Nanobody design against a bacterial acyltransferase

The target, a bacterial phospholipid/glycerol acyltransferase domain-containing protein: MRTNYTRREEGEYNLFRTLFQKFVCTGLYATYCKTVFDLKIEGYREELKDKKFIVAGNHISAIDPFLVPHAIKKPVAFMAKKELFEGFWSRLYMDFLGAFAVDRDKLGVSTIKTALTIKNTNWTLGFFPQGTRQQKEEFSNITRGFATLAKATKCDILPVAIIGADEKSRHPFKSKIILKIGKLIPYSNNIDEMVDQWGDAISKLTGTKYTPRNKE

The starting nanobody: QVQLQESGGGLVQAGGSLRLSCAASERTDDIVQIGWFRQGPGKEREFAAAISLYIDDTYYADSVKGRFTISRDNDKNTVYLQMNSLKPDDTAVYYCAAAPYLYLNGLPRPERYSYWGQGTQVTVSS

Predicted starting complex, target first:
Amino acid sequence: MRTNYTRREEGEYNLFRTLFQKFVCTGLYATYCKTVFDLKIEGYREELKDKKFIVAGNHISAIDPFLVPHAIKKPVAFMAKKELFEGFWSRLYMDFLGAFAVDRDKLGVSTIKTALTIKNTNWTLGFFPQGTRQQKEEFSNITRGFATLAKATKCDILPVAIIGADEKSRHPFKSKIILKIGKLIPYSNNIDEMVDQWGDAISKLTGTKYTPRNKE
Amino acid sequence: QVQLQESGGGLVQAGGSLRLSCAASERTDDIVQIGWFRQGPGKEREFAAAISLYIDDTYYADSVKGRFTISRDNDKNTVYLQMNSLKPDDTAVYYCAAAPYLYLNGLPRPERYSYWGQGTQVTVSS
């Protein structure tokens, strides 16, 4: 049994895992959401096919990680909390999806090296900067991990806004789920600036209010 | 186990300069940040400067900003602290420290560092 999910090798992001994720995300989840929630993807651009970026979405539901790869048409290795790798079934599930473990308030060498490894594959790094699922008219407390990794990997940030997916408020056959793909945020040496640019992008796409981390 | 060795300390007149070195004796595969802390006579150990490996971010305490520069040698496991415009208040034992994690909140603090050097004395005379 694998016991360290903070380090993954390049060969783990092979054709089988790519096809498995595509089947789960597009074949199952996106198909279900298209039928039941009239799923719409807005803002996709063909130039994204050939670009390296970290995709960073707001997190409002358990299905968010499965909708994002479908929306951007790329396999995504999500950075997941270490706690999600502690149970046998959740560990097996996360392993098959290509997720890797991250601590919510610190980054270790293994996590940074795994991010650099994934950059050399056809997979995309994925992150939910809010750290927890939030469905509110305003948000704050954005973690710096995605921006720190964007700088370390020299990857731009692709914001993806997820709207209408909250489990408590969505109703089958009545509610609409929308994923809006924003403008690429260029990586820079200023981590806090990248965090605020992501927050502003999500705020614009969702209509929610962002309170910058440095002003709390 | 990572071992850190400081060098470059000594006696210098106010306004002078010193360059401290911190060499790691083994591979640094489990180190993401190296920093310098200092402890003056009768004072608590305080943060001076740090550099994050892999992302090349540098951090400075307000008391040394503009006077101290932290850097690293890409070909060696060595981090340098260039100290310019030294003041008598800079007199302290300077410790090199290494952290296995880059913490995503707050400034570097001693509790977050797992490996420490023996320290090197810097004395600034008036």

The site comprised a target loop from R104 to G108, the helix following it with V109, I112 and K113, and a helical patch from R144 to A152, with R213 nearby. It mixed hydrophobic surface with many basic side chains. Numbering is sequential along each chain, and every change refers to the nanobody. All structures and binding outcomes were computed by a model, not measured.

The first step made two CDR3 changes, L to G at position 102 and L to M at position 104. The leucines had formed backbone hydrogen bonds with target L107 and D105, respectively, and L104 also packed against target D105, K106, L107 and G145. The variant ranked far worse than the starting design, which remained the incumbent. No reliable pose emerged. Glycine may have loosened the backbone pairing, or methionine may have fitted poorly.

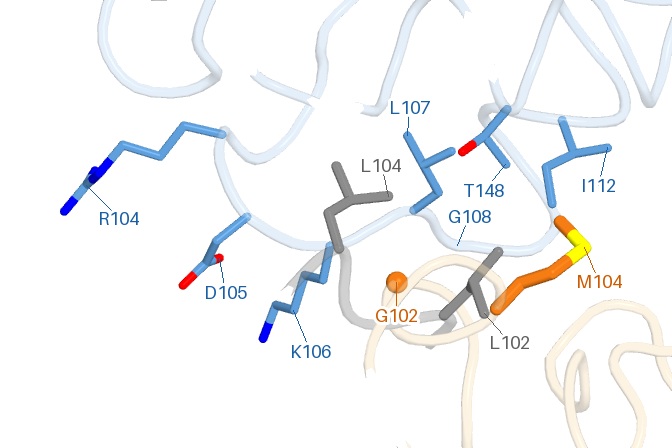
L104M and L102G overlaid on the earlier pose near target D105, K106 and L107, with old side chains gray, new ones orange and target residues blue. These views use one predicted model apiece and draw its polar contacts as dashes; the discussion ignores those that don't recur across predictions.

In CDR2 came I to P at position 55 and D to S at position 57. I55 had lain against target T148, K151 and A152, with a backbone hydrogen bond to K151, while D57 formed a salt bridge with that lysine. The pair was computed to be unfavorable. The model could not place it confidently; proline's backbone constraints or the lost charge could have been responsible.

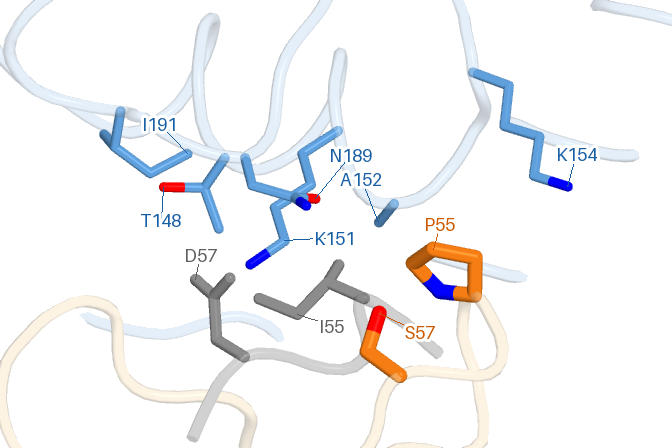
I55P and D57S near target T148, K151 and A152.

The third step combined Y to R at position 54, D to S at 56, Y to I at 101 and L to V at 102. On the target, Y54 had covered V109 and I112, D56 grazed K151, Y101 rested on K106 and G108, and L102 paired with the L107 backbone. Predicted binding was greatly reduced, with no dependable pose. Removing both aromatic rings and adding positive charge near a basic surface were plausible causes.

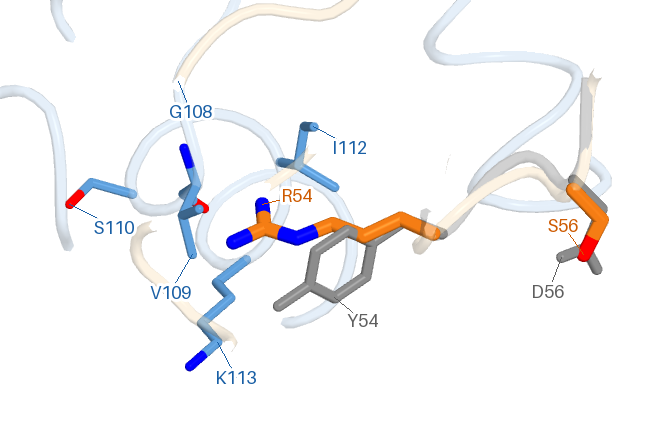
Y54R and D56S overlaid on the earlier pose near target V109, I112 and K113.

Next were D to S at position 29 in CDR1, which had a salt bridge to target K113, and Y to T at position 103, which packed on target K106. This design was less likely to bind, by the model. Its placement was uncertain, and either the missing charge or the missing ring could have mattered.

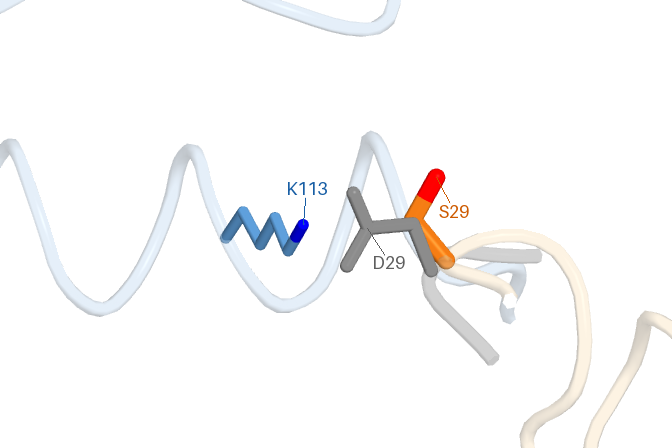
D29S beside target K113.

The fifth step was D to F at position 30, where the aspartate only brushed target V109. The change was predicted to be tolerated, and the incumbent stayed. Phenylalanine was just as peripheral, which probably explained the indifference, although nanobody L104 lost its packing on target K106.

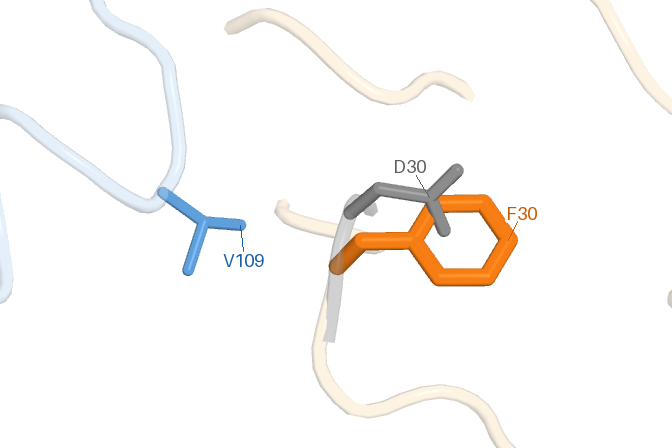
D30F beside target V109.

Y to F at position 103 then removed just the hydroxyl from the ring lying on target K106. It ranked worse and gave no convincing pose. With the earlier threonine variant, this suggested that the whole tyrosine mattered, though its contacts did not reveal why.

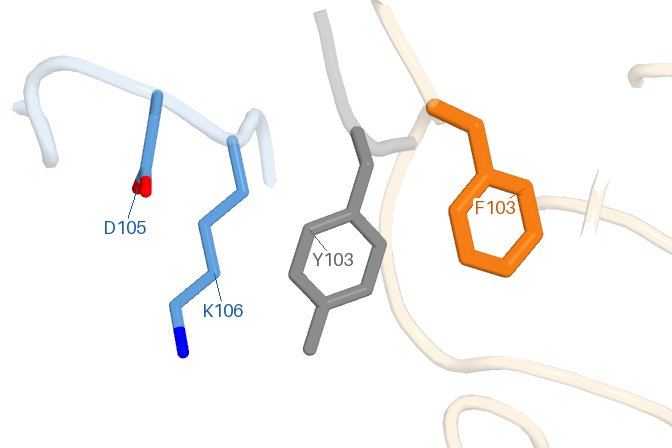
Y103F overlaid on the earlier pose near target D105 and K106.

The seventh step paired V to I at position 32 with N to E at position 105. The valine had packed on target V109, and the asparagine scarcely reached target D105 and R213. Predicted binding improved, making this the incumbent. I32 now reached target I112 as well, and E105 formed a salt bridge with R213, while nanobody L104 slipped off target K106. Fuller hydrophobic packing and a complementary charge were both reasonable explanations, and the step did not separate them.

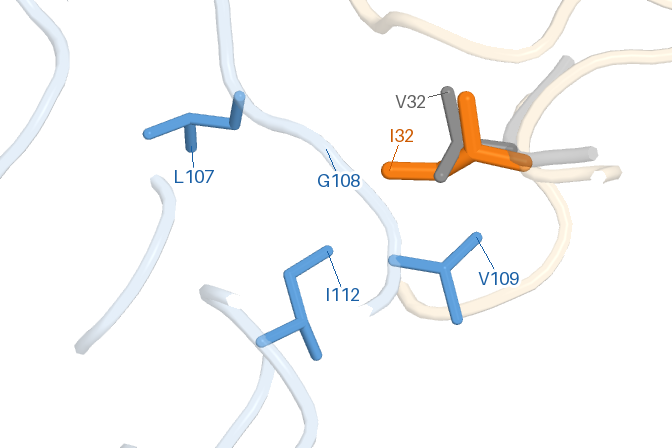
V32I near target L107, G108, V109 and I112.

On that background came Y to H at position 54, which lay over target V109 and I112, and L to M at position 102, the backbone partner of target L107. Predicted binding was essentially unchanged, and neither was kept. Histidine preserved the packing, and methionine retained the hydrogen bond while packing on L107. Nanobody I32 gained target L107 and G108 as L104 lost L107, so contacts seemed merely to have been redistributed.

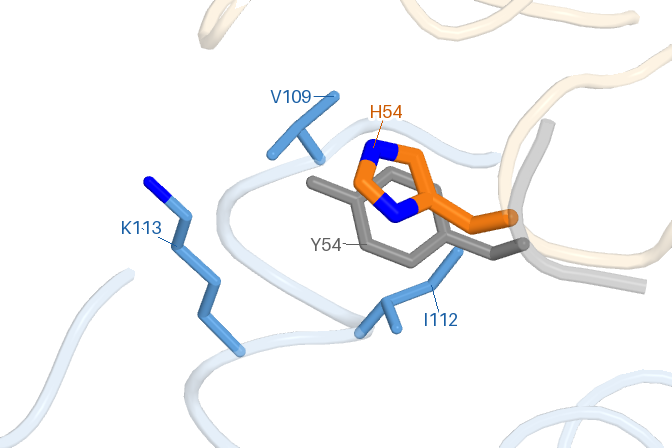
Y54H near target V109, I112 and K113.

The ninth step tried I to F at position 55 and L to R at position 104. I55 had sat on target T148, K151 and A152. L104 had packed on target D105, L107 and G145, with backbone hydrogen bonds to D105 and R144. The combination was predicted to be damaging. F55 added target I112 but lost the hydrogen bond to K151, the new arginine made no stable contact, and the nanobody's E105 bridge to target R213 disappeared. A cation probably suited this hydrophobic spot among basic residues poorly, though phenylalanine may have contributed.

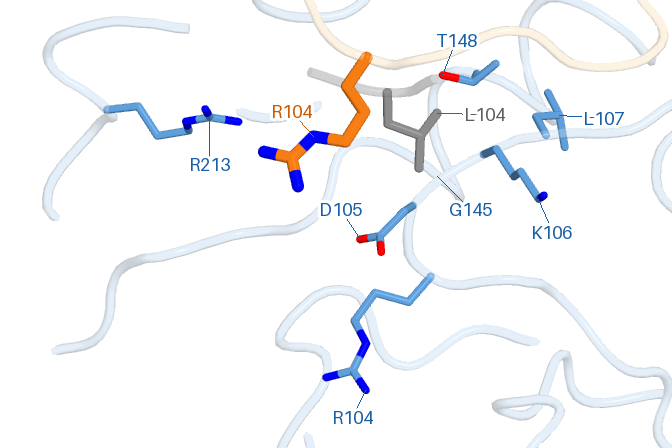
L104R near target D105, L107, G145 and R213.

P to R at position 100 followed, at a CDR3 residue that only skimmed target L107, G108 and V109. The change was computed to be favorable and was carried forward. Arginine remained just as marginal, so its own contacts did not explain the gain. Nanobody I32 picked up target G108, perhaps because removing proline let the loops settle differently.

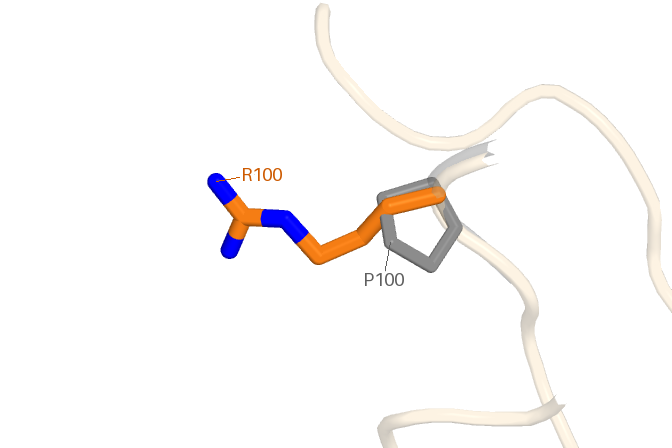
P100R, with no target residue close enough to be drawn.

The eleventh step was D to Y at position 30, still at the fringe of target V109. It ranked about level with the incumbent and was not adopted. Like phenylalanine, tyrosine hardly met the target, suggesting a permissive position.

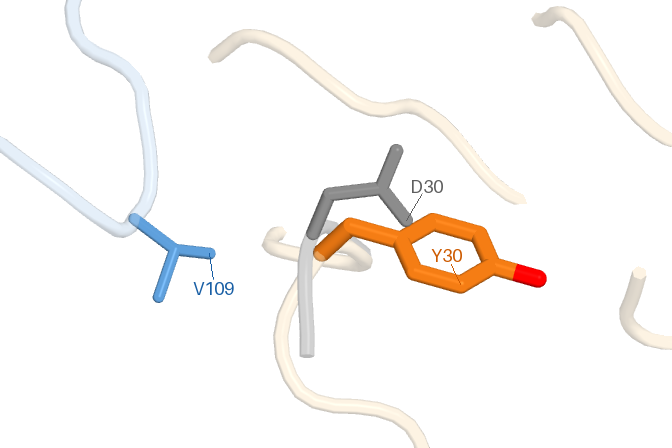
D30Y beside target V109.

Then came Y to K at position 101 and L to F at position 102. The tyrosine had packed on target K106 and G108, beside the leucine's backbone bond to target L107. The model judged this variant less likely to bind. K101 made a salt bridge to target D103 and packed on K106 and L107, but left G108 and put its charge close to that of K106. F102 kept the backbone bond and packed on target L107 and T148, and nanobody I32 also reached L107. Repulsion and the lost ring may have outweighed these additions.

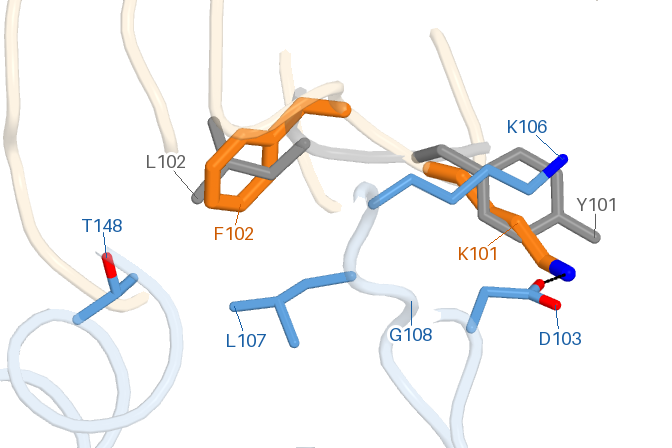
Y101K and L102F near target D103, K106, L107 and T148.

The thirteenth step combined D to Y at position 30, D to S at 57, Y to W at 101 and L to F at 102. On the target, the old residues had respectively grazed V109, bridged to K151, packed on K106 and G108, and bonded to the L107 backbone. The set was predicted to be advantageous and became the incumbent. W101 spanned target K106, L107 and G108, while F102 kept its backbone bond and packed on T148. S57 hydrogen-bonded to K151, Y30 stayed peripheral, and nanobody I55 traded target A152 for I112. Broader aromatic packing was a plausible reason, but no single change could be credited. S57 and F102 had both appeared in losing variants, so their company evidently mattered.

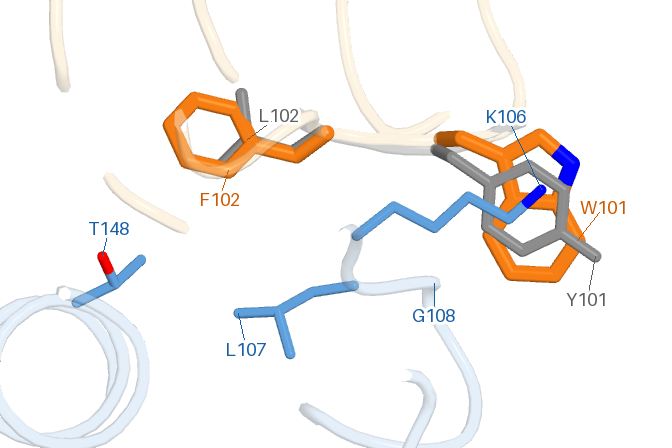
Y101W and L102F near target K106, L107, G108 and T148.

Next came D to S at position 29, I to R at 55, F to V at 102 and L to S at 104. D29 by then barely met target V109 and K113, whereas I55 packed on target I112, T148 and K151. F102 and L104 paired with the target loop's backbone and both touched T148. The variant ranked far worse and could not be placed reliably. It had probably shed too much hydrophobic surface, while introducing a cation near target K151.

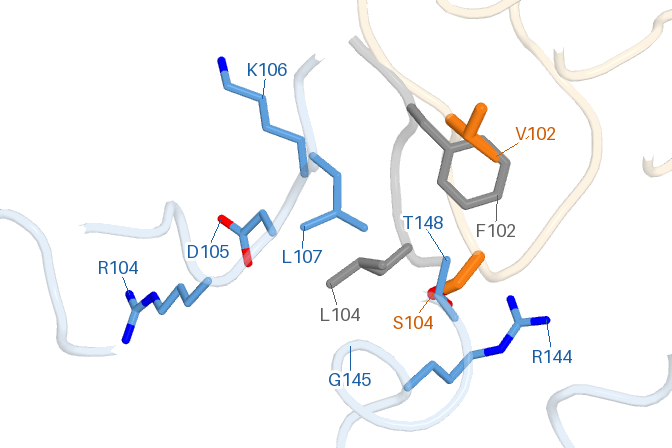
L104S and F102V overlaid on the earlier pose near target D105, L107, G145 and T148.

The fifteenth step made Y to L at position 30, I to V at 32, L to H at 104 and E to Y at 105. On the target, Y30 had brushed V109, I32 covered G108, V109 and I112, L104 packed on D105, L107, G145 and T148, and E105 lay against R144 and bridged to R213. Predicted binding fell sharply. L30 remained marginal, and both V32 and I55 lost target I112. H104 kept the backbone bonds and hydrogen-bonded to target T148 but lost G145. Y105 packed on both arginines, offering R213 only a neutral hydrogen bond. The new polar contacts apparently could not replace the lost packing and salt bridge.

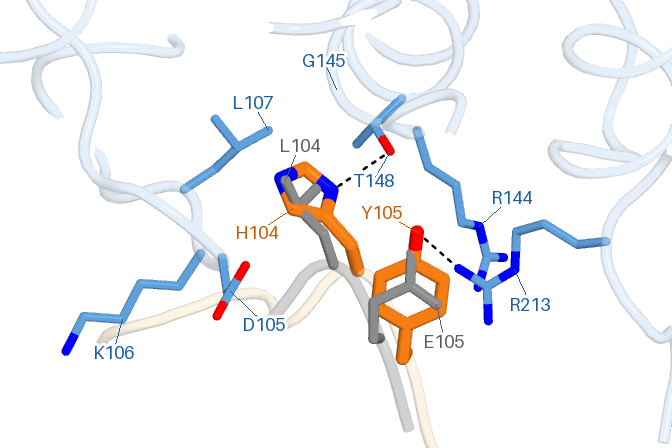
L104H and E105Y near target R144, G145, T148 and R213.

The best design was therefore that of step thirteen, carrying D30Y, V32I, D57S, P100R, Y101W, L102F and N105E. It ranked far better than the start, with a moderately confident predicted interface.

Its sequence: QVQLQESGGGLVQAGGSLRLSCAASERTDYIIQIGWFRQGPGKEREFAAAISLYIDSTYYADSVKGRFTISRDNDKNTVYLQMNSLKPDDTAVYYCAAARWFYLEGLPRPERYSYWGQGTQVTVSS

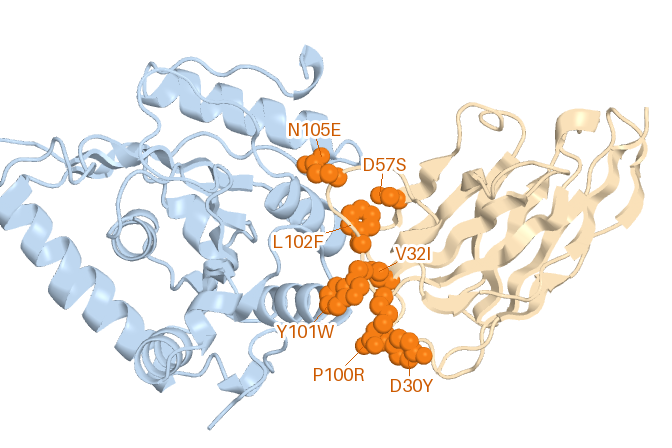
The whole final complex, with the target pale blue, the nanobody pale orange and side chains differing from the start as orange spheres.

The predictions favored a CDR3 that paired through its backbone, at 102 and 104, with target L107 and D105. Around that pairing they favored an aromatic at 101 over target K106 to G108, a large hydrophobic residue at 102, tyrosine at 103, leucine at 104 and glutamate at 105 facing target R213. Isoleucines at 32 and 55, with a ring at 54, covered the target's V109, I112 and T148 surface. Target K151 accepted aspartate or serine at 57, position 30 was permissive, and arginine outranked proline at 100.

The predictions argued against positive charge at 54, 55, 101 or 104, small residues at 102 or 104, proline at 55 and replacing Y103. Apart from Y103, those warnings came from combined changes and remain inferences.